# Interface edits in a nanobody modelled against a Rhizobium antitoxin domain

Target, a Rhizobium antitoxin Xre-like helix-turn-helix domain-containing protein: MDPIPSIVLKIAREFLGLSQDQIAILLGIARSTVQRIERGDDVAEPYVSVVRRFYEDQGIQFLTPADGEGWGLRNTNLVSGRTALNTLANIPRSKRAKPLPTDQS

Starting nanobody: QVQLVESGGGLVQAGGSLRLSCTASGRTSDIVSMAWFRQAPGKEREFLATVNLVADSTYYMDSVKGRFTISRDKGKNTVYLQMDSLKPEDTAVYYCTAFRLGRRSVLYWGQGTQVTVSS

The predicted pose of the binder on its target:
């Protein structure tokens, strides 16, 4: 099957509001591997499959080319989209962490 | 439902070593990664290391790379954190996590185990 373009995978992550470090931490994948996937570098299939499945489980629907249209995607998180991301948004990151809207004061 | 049990914490002198373990039980078939975090008194929790259970890849925070090693035992849904060259600043509660993929992916946390490194 045609592989999902690297830019579409990058957009999926950004559409979910996730950093590359968050993906790396959650999936147990080196940050450099996430970067290589998003650049379109050759990366072993288990890594690409895990990332794609993660996005699909979070509500991303990939749309394959059809009827003269190219690749697309849809974020199917509806009503409480924030609910699907709550656990992920609370992952602490020492280097890139901006405080979530919590005890800032 | 996934339950995580950490063990192996304790008191150790600076320069020493400690090996933490964490065993996952319950609905473990869709766990894709397990990780270690720690929280020192008065500080935010910080990520240390993670391992992907499908691809066996690992990722470390720079500050512990070379001193800490994450590994796993496939037969027991168990991950380990080998901590070498321990320093007093490594004193913290150490937490294990497991990330389960699914329709609503969930990050599970253990109760934590205390590690105290004396001067």
């Amino acid at each position: 099957m045609d592989p999902i373009p690297s830019i579409v995978l990058k957009i999926a992550r950004e559409f979910l509001g996730l950093s590359q470090d968050q993906i790396a931490i959650l999936l147990g994948i080196a940050r450099s591997t996430v970067q290589r996937i998003e650049r379109g570098d050759d990366v072993a299939e288990p890594y690409v499959s895990v990332v794609r499945r993660f996005y699909e489980d979070q509500g991303i629907q990939f749309l394959t080319p059809a009827d003269g249209e190219g690749w697309g995607l849809r974020n199917t998180n509806l009503v409480s989209g924030r609910t699907a991301l709550n656990t992920l948004a609370n992952i602490p990151r020492s280097k890139r962490a901006k405080p979530l809207p919590t005890d800032q004061s | 439902q996934v339950q995580l049990v950490e063990s192996g914490g304790g008191l150790v002198q600076a320069g020493g070593s400690l090996r933490l373990s964490c065993t996952a039980s319950g609905r473990t078939s869709d766990i894709v990664s397990m990780a270690w975090f720690r929280q020192a008194p008065g500080k935010e929790r910080e990520f240390l290391a993670t391992v992907n259970l499908v691809a066996d890849s690992t990722y470390y925070m720079d500050s512990v790379k070379g001193r800490f090693t994450i590994s796993r035992d496939k037969g027991k849904n168990t991950v380990y954190l080998q901590m070498d060259s321990l320093k007093p600043e490594d004193t913290a509660v150490y937490y294990c996590t497991a990330f389960r993929l699914g329709r609503r992916s969930v990050l599970y946390w253990g109760q934590g185990t205390q590690v105290t490194v004396s001067s």

The site spanned the target's Ala24–Ala30 helix end and loop and its helical Tyr47–Gln58 stretch. The binder's CDR1 and CDR2 loops hydrogen-bonded to the backbone of target Ile25–Gly28, while CDR3 covered target Leu26, Leu27, Arg53 and Phe54. All structures and effects reported here were computed, not measured. Numbering is sequential along each chain, and each mutant was built from and compared with the best design so far.

1. For S33N with G102R, predicted binding was far lower. Binder Ser33 had hydrogen-bonded to the backbone of target Leu26 and rested on Leu27, while binder Gly102 had grazed target Asp57. Both replacements added bulk, but without a reliable pose neither could be singled out.

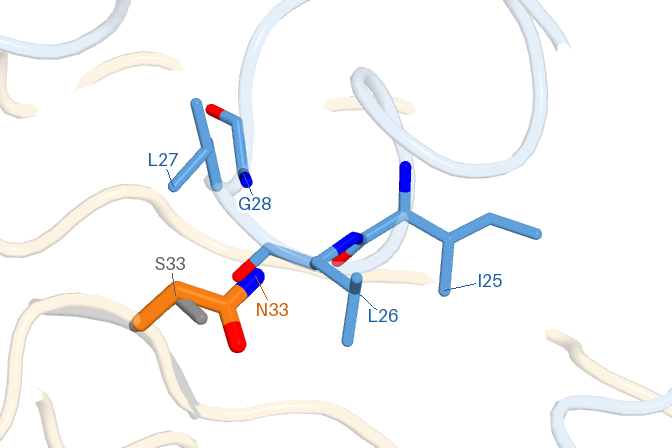
S33N on the earlier pose near target Ile25–Gly28, with the old side chain gray, the new one orange and target residues blue. In every panel, a dashed line is a polar contact in that particular model; the description keeps to bonds found in a majority of the models.

2. Introducing S33Y and T58G sharply lowered predicted affinity. No dependable complex emerged. A tyrosine ring may not have fitted where Ser33 met the target backbone, although glycine could also have loosened CDR2, where Thr58 had brushed target Gly28 and Ala30.

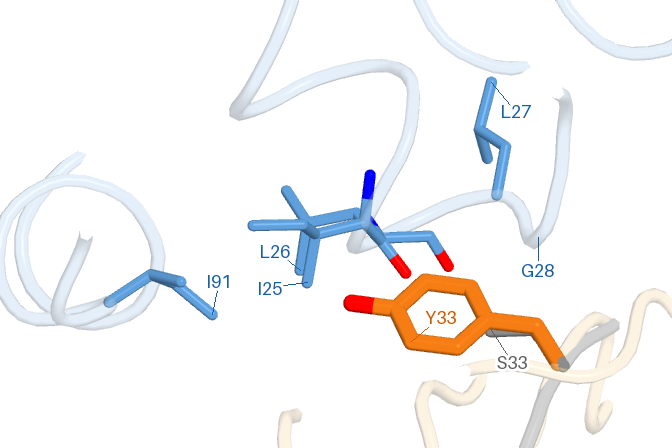
S33Y on the earlier pose near target Ile25–Gly28 and Ile91.

3. The F99W/R104W mutant showed a loss in predicted affinity. Binder Phe99 had sat among target Leu26, Leu27, Phe54 and Leu88, whereas Arg104 had no stable partner. Tryptophan may have crowded that hydrophobic patch, but the pose was uncertain and the edits were not separated.

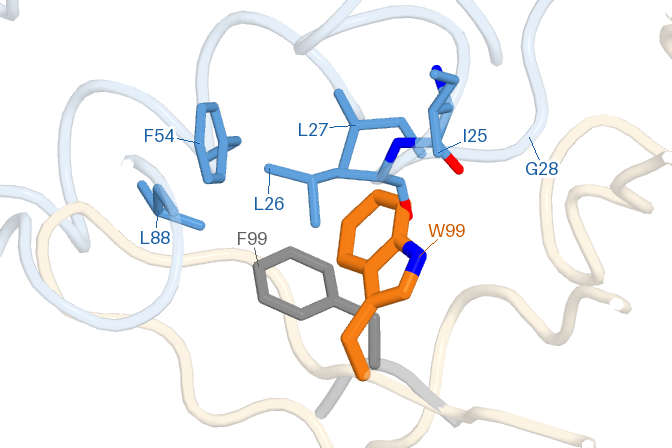
F99W on the earlier pose near target Leu26, Leu27, Phe54 and Leu88.

4. The net result of R104Y with L107P was improved predicted binding. Binder Tyr104 lay against target Gln58 and Gly59 and formed a backbone-to-backbone hydrogen bond with Asp57. Pro107 met target Leu26, where leucine had met Ile91, and binder Val106 gained target Ala84 and Thr87. This broader CDR3 footprint apparently outweighed losses that included binder Asp30's salt bridge to target Arg53. Both edits were carried forward.

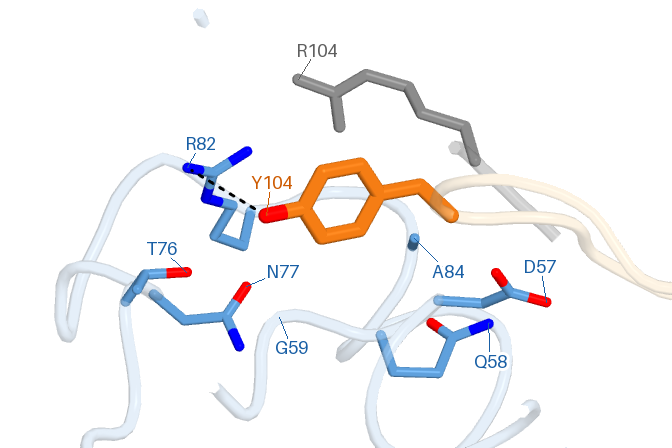
R104Y near target Asp57, Gln58, Gly59 and Ala84.

5. With S105D, the nanobody was predicted to bind far more loosely. Binder Ser105 had hydrogen-bonded through its backbone to target Gln58. Aspartate could in principle keep that bond, so its charge, near target Asp57, may explain why no trustworthy pose was found.

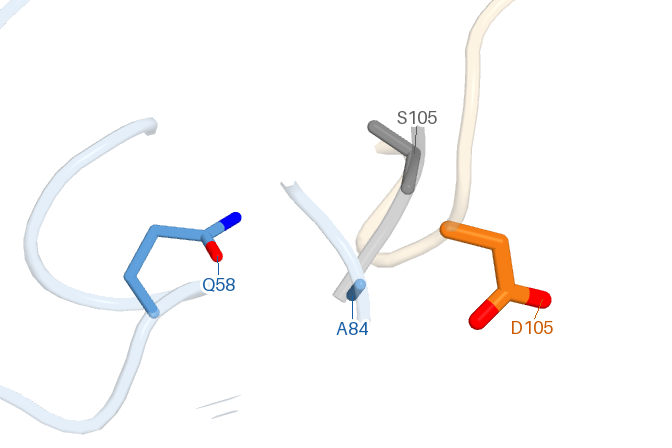
S105D near target Gln58 and Ala84.

6. For Y104T, modelled binding was far lower. The complex could not be placed with confidence. Short, branched threonine probably could not cover target Gln58 and Gly59 as the tyrosine ring had.

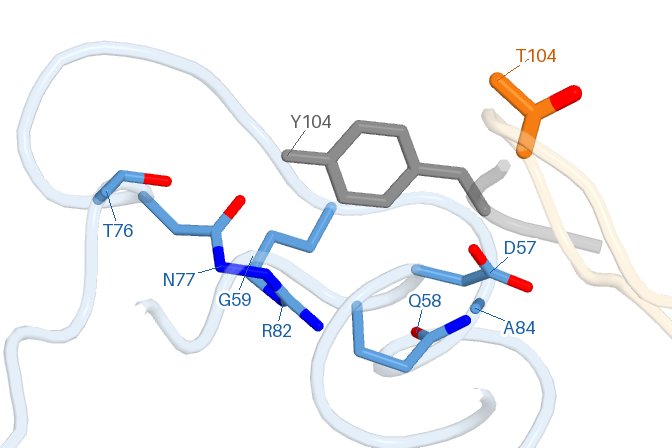
Y104T near target Asp57, Gln58 and Gly59.

7. Introducing Y59V and F99Y raised predicted affinity. Binder position 59 lost its hydrogen bond to target Asp21, and the smaller valine settled against Ala24, Gly28 and Ile29. Binder Tyr99 kept the ring contacts with target Leu26, Leu27 and Phe54 and added a hydrogen bond to Gln58, suiting a greasy patch with a polar rim. Either edit could have driven the gain, and both were kept.

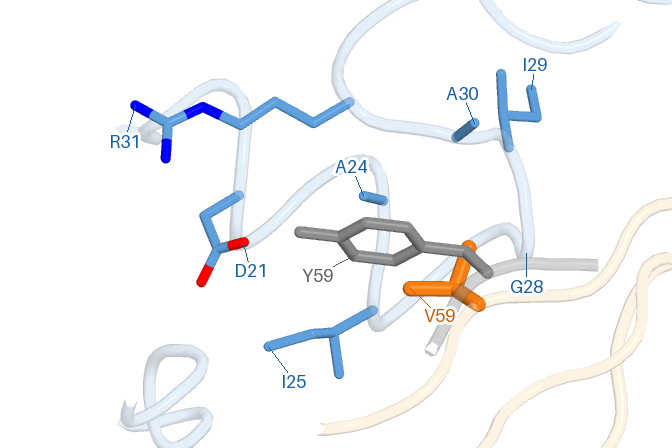
Y59V near target Asp21, Ala24, Gly28 and Ile29.

8. The S57F/V106T mutant showed a large loss in computed affinity. Binder Ser57 had hydrogen-bonded to the backbone of target Gly28, which a phenylalanine side chain cannot do. Threonine also added polarity where binder Val106 had touched target Ala84 and Thr87. No reliable pose distinguished these explanations.

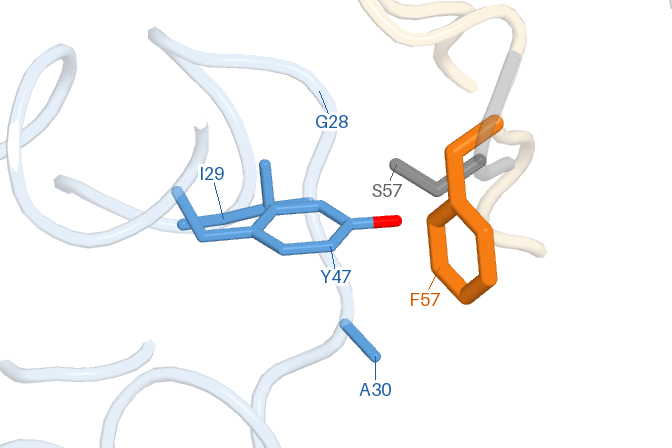
S57F near target Gly28, Ile29 and Tyr47.

9. The outcome of Y99W with L101P was much poorer predicted binding. Binder Trp99 retained the hydrophobic contacts but lacked the hydrogen bond to target Gln58. Pro101 kept target Arg53 but lost Phe54, and may also have strained CDR3.

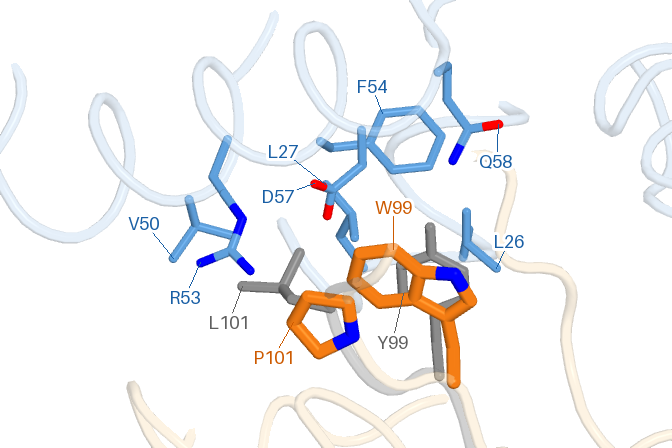
Y99W and L101P near target Leu26, Leu27, Arg53, Phe54 and Gln58.

10. With G102S and R103S, the nanobody was expected to bind far more loosely. Binder Gly102 had made a backbone hydrogen bond to target Asp57, which Arg103 only skimmed. The loop may have needed glycine's flexibility or the nearby positive charge, but no credible pose was obtained.

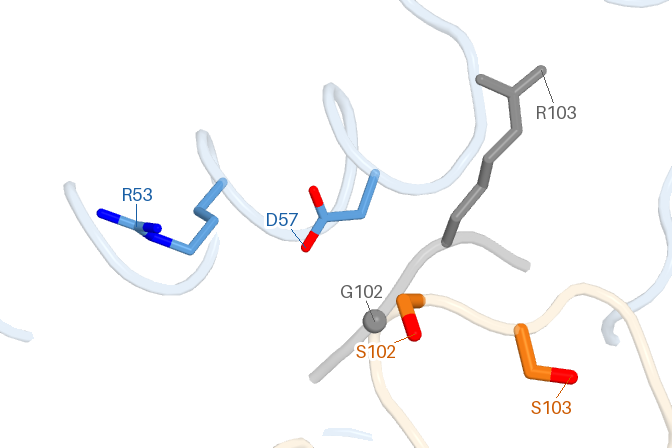
G102S and R103S near target Arg53 and Asp57.

11. For Y99I, predicted binding was lower. Binder Ile99 reached only target Phe54, giving up Leu26, Leu27 and the Gln58 hydrogen bond. New bonds from binder Arg103 and Ser105 to target Asp57 did not compensate, suggesting that hydrophobicity without a ring's reach was insufficient.

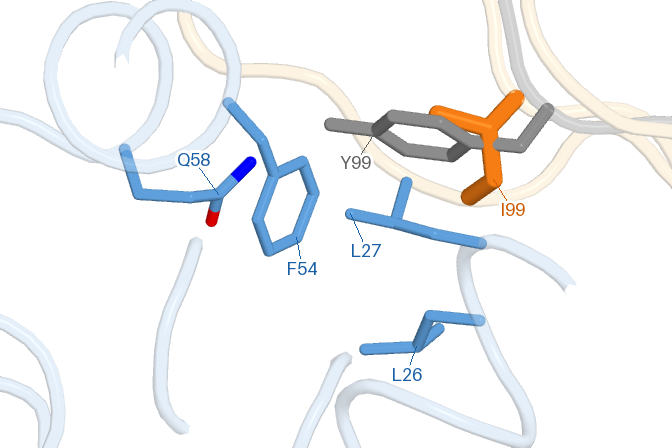
Y99I near target Leu26, Leu27, Phe54 and Gln58.

12. Introducing S57D and Y99G greatly lowered predicted affinity. The pose became unreliable. Glycine removed the ring that had covered target Leu26, Leu27 and Phe54, while aspartate put a charge where serine had met the backbone of target Gly28. Either could have been responsible.

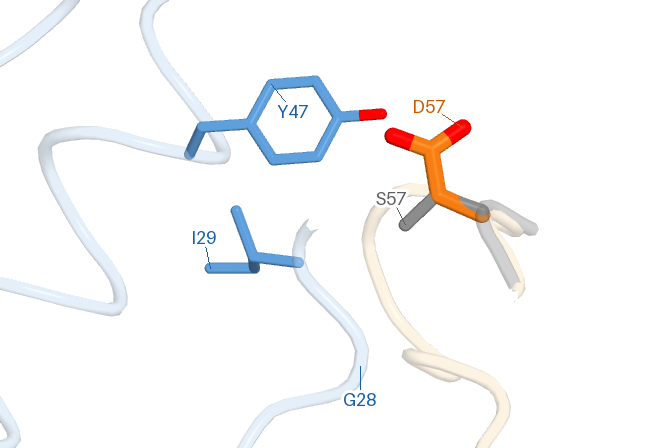
S57D on the earlier pose near target Gly28, Ile29 and Tyr47.

13. The Y104S mutant showed a large loss in modelled affinity. Binder Ser104 preserved the backbone bond to target Asp57 but lost the packing against Gln58, Gly59, Arg82 and Ala84. Binder Val106 also left target Ala84. As with threonine, the side chain seemed too short.

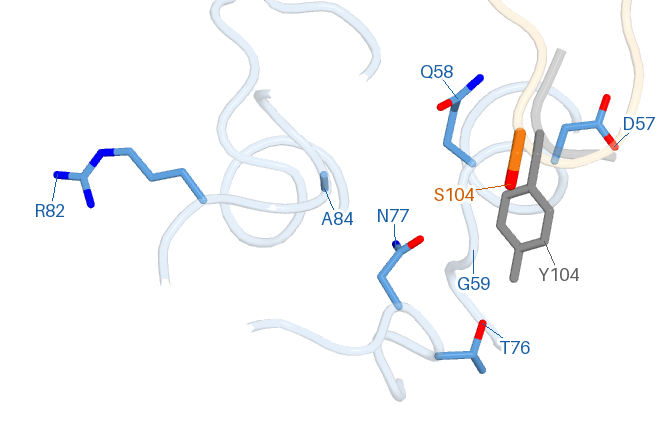
Y104S near target Asp57, Gln58, Gly59, Arg82 and Ala84.

14. On balance, V32F with R103K left predicted binding about the same. Binder Phe32 packed against target Leu27 and Val50, where valine had only grazed Leu27, and Lys103 stayed marginal at target Asp57. Binder Ser57 and Leu101 lost target Tyr47 and Phe54, respectively, perhaps cancelling any benefit. Neither edit was kept.

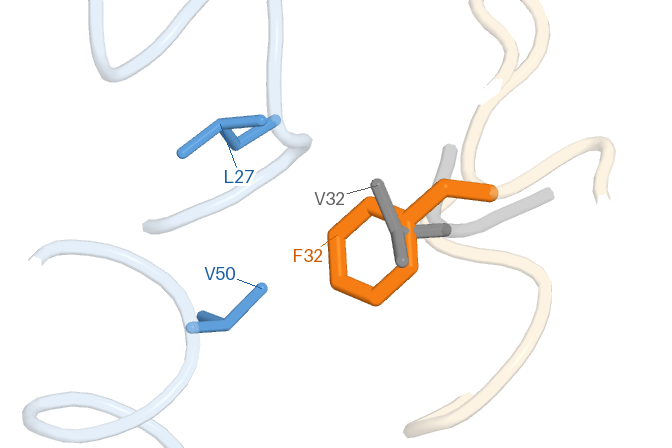
V32F near target Leu27 and Val50.

15. With L101F, the nanobody was predicted to bind more tightly. Binder Phe101 exchanged leucine's contact with target Phe54 for one with Val50 and stayed against Arg53, while binder Ala55 gained target Pro46. A flat ring plausibly suited both the valine and the long arginine side chain. The edit was carried forward.

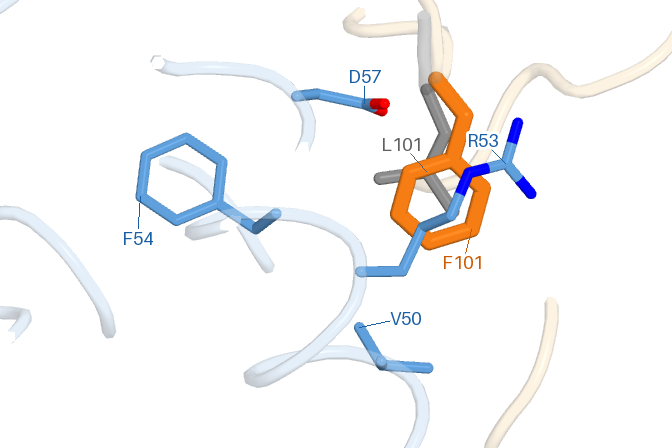
L101F near target Val50, Arg53 and Phe54.

16. For Y104Q, predicted binding was roughly steady. Binder Gln104 kept the backbone bond to target Asp57 and the Ala84 contact. It traded tyrosine's packing on target Gln58 and Gly59, and its bond to Thr76, for hydrogen bonds to Asn77 and the Ala84 backbone. A long polar side chain could apparently replace the ring, but Tyr104 was retained.

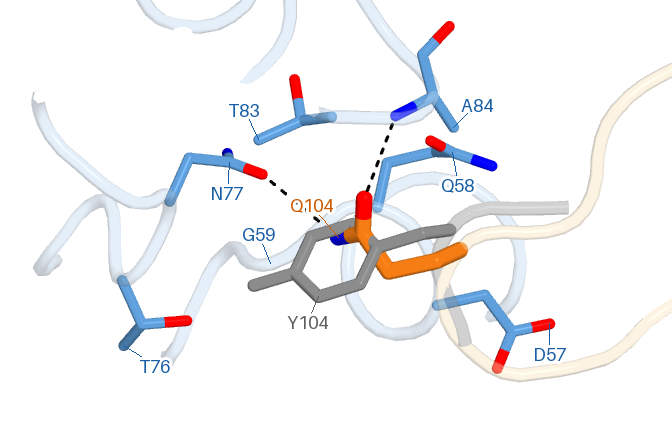
Y104Q near target Asp57, Thr76, Asn77 and Ala84.

17. Introducing N52P left computed affinity little changed. Binder Pro52 still touched target Gly28 but lost the hydrogen bond to the Leu27 backbone, and binder Ser57 lost its bond to Gly28. New packing by binder Val32, Phe37 and Phe47 on target Leu27, Ile91 and Ser94, respectively, may have compensated. The edit was not adopted.

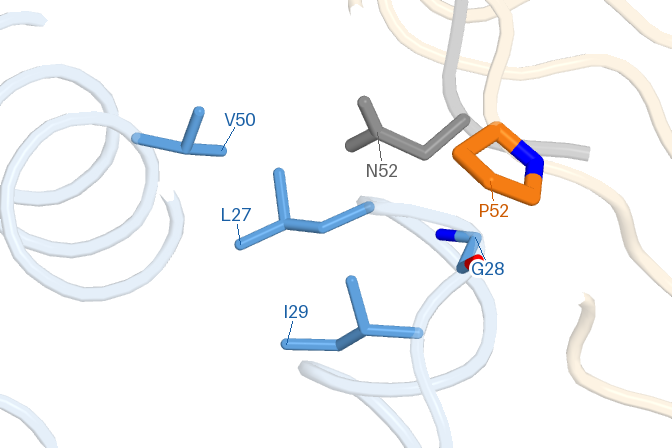
N52P near target Leu27, Gly28 and Ile29.

18. The S33M/R103D mutant showed a large loss in predicted affinity. The nanobody docked differently, with Met33 against target Pro46, Tyr47 and Val50 and the Asp103 backbone bonded to Tyr47. Methionine may not have fitted serine's place beside target Leu26, or aspartate may have been repelled by target Glu56 and Asp57.

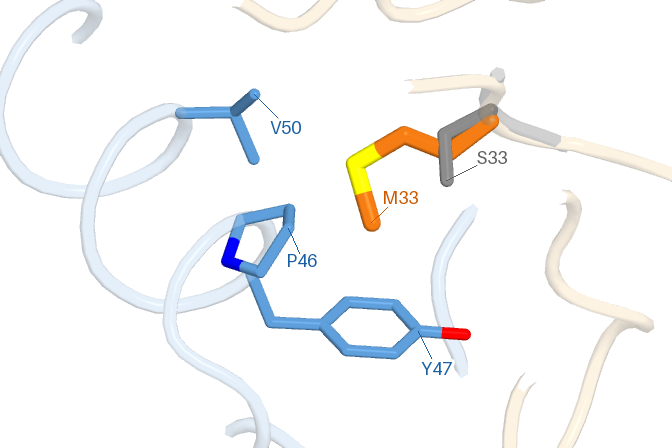
S33M near target Pro46, Tyr47 and Val50, with the old binder laid onto the new pose.

19. The result of N52T with P107F was much poorer predicted binding. Binder Thr52 reproduced asparagine's contacts, and Phe107 added target Ile91 to Leu26, so the edited residues' own contacts did not explain the drop. Binder Tyr104, however, lost its Asp57 bond and Gln58 packing on the target, hinting at a shift in CDR3.

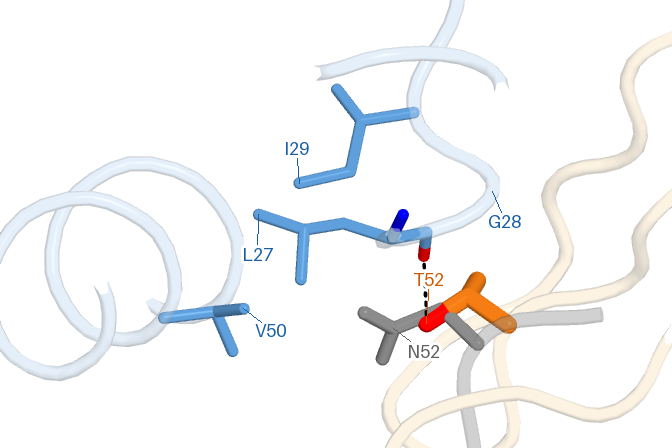
N52T near target Leu27, Gly28 and Ile29.

The best design overall was mutant 15, carrying Y59V, F99Y, L101F, R104Y and L107P. It had a confidently modelled interface and was predicted to bind far better than the starting nanobody.

Final sequence: QVQLVESGGGLVQAGGSLRLSCTASGRTSDIVSMAWFRQAPGKEREFLATVNLVADSTVYMDSVKGRFTISRDKGKNTVYLQMDSLKPEDTAVYYCTAYRFGRYSVPYWGQGTQVTVSS

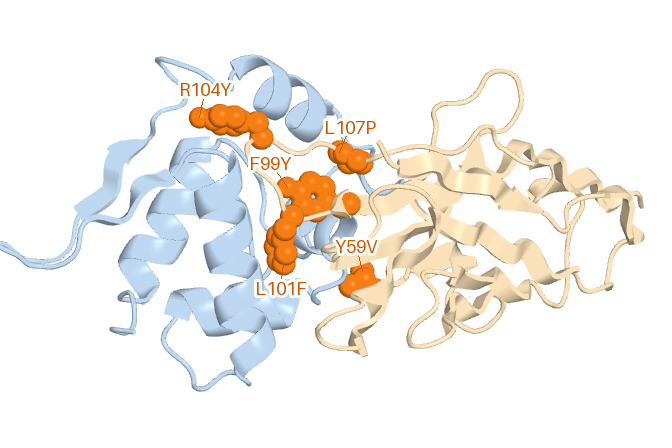
The final complex, with the target pale blue, the binder pale orange and side chains that differ from the start as orange spheres.

The predictions favored a binder that gripped the target's Ile25–Gly28 backbone with compact polar residues and laid CDR3 across the neighbouring helix. Serine at binder positions 33 and 57 served the first role alongside Thr50, though the serines were only replaced in double mutants. The hydrogen bond from binder Asn52 appeared dispensable.

In CDR3, the preferred residues were tyrosine at 99, covering target Leu26, Leu27 and Phe54 and bonding to Gln58, and phenylalanine at 101, against target Val50 and Arg53. Position 104 suited tyrosine or glutamine, long enough to reach target Ala84 and polar enough to bond nearby. Val59 and Pro107 belonged to favorable pairs, without separate evidence for either.

Single edits argued against isoleucine at binder position 99, serine or threonine at 104, and aspartate at 105. Paired edits suggested, less firmly, avoiding larger residues at 33 and 57, tryptophan or glycine at 99, and replacement of Gly102.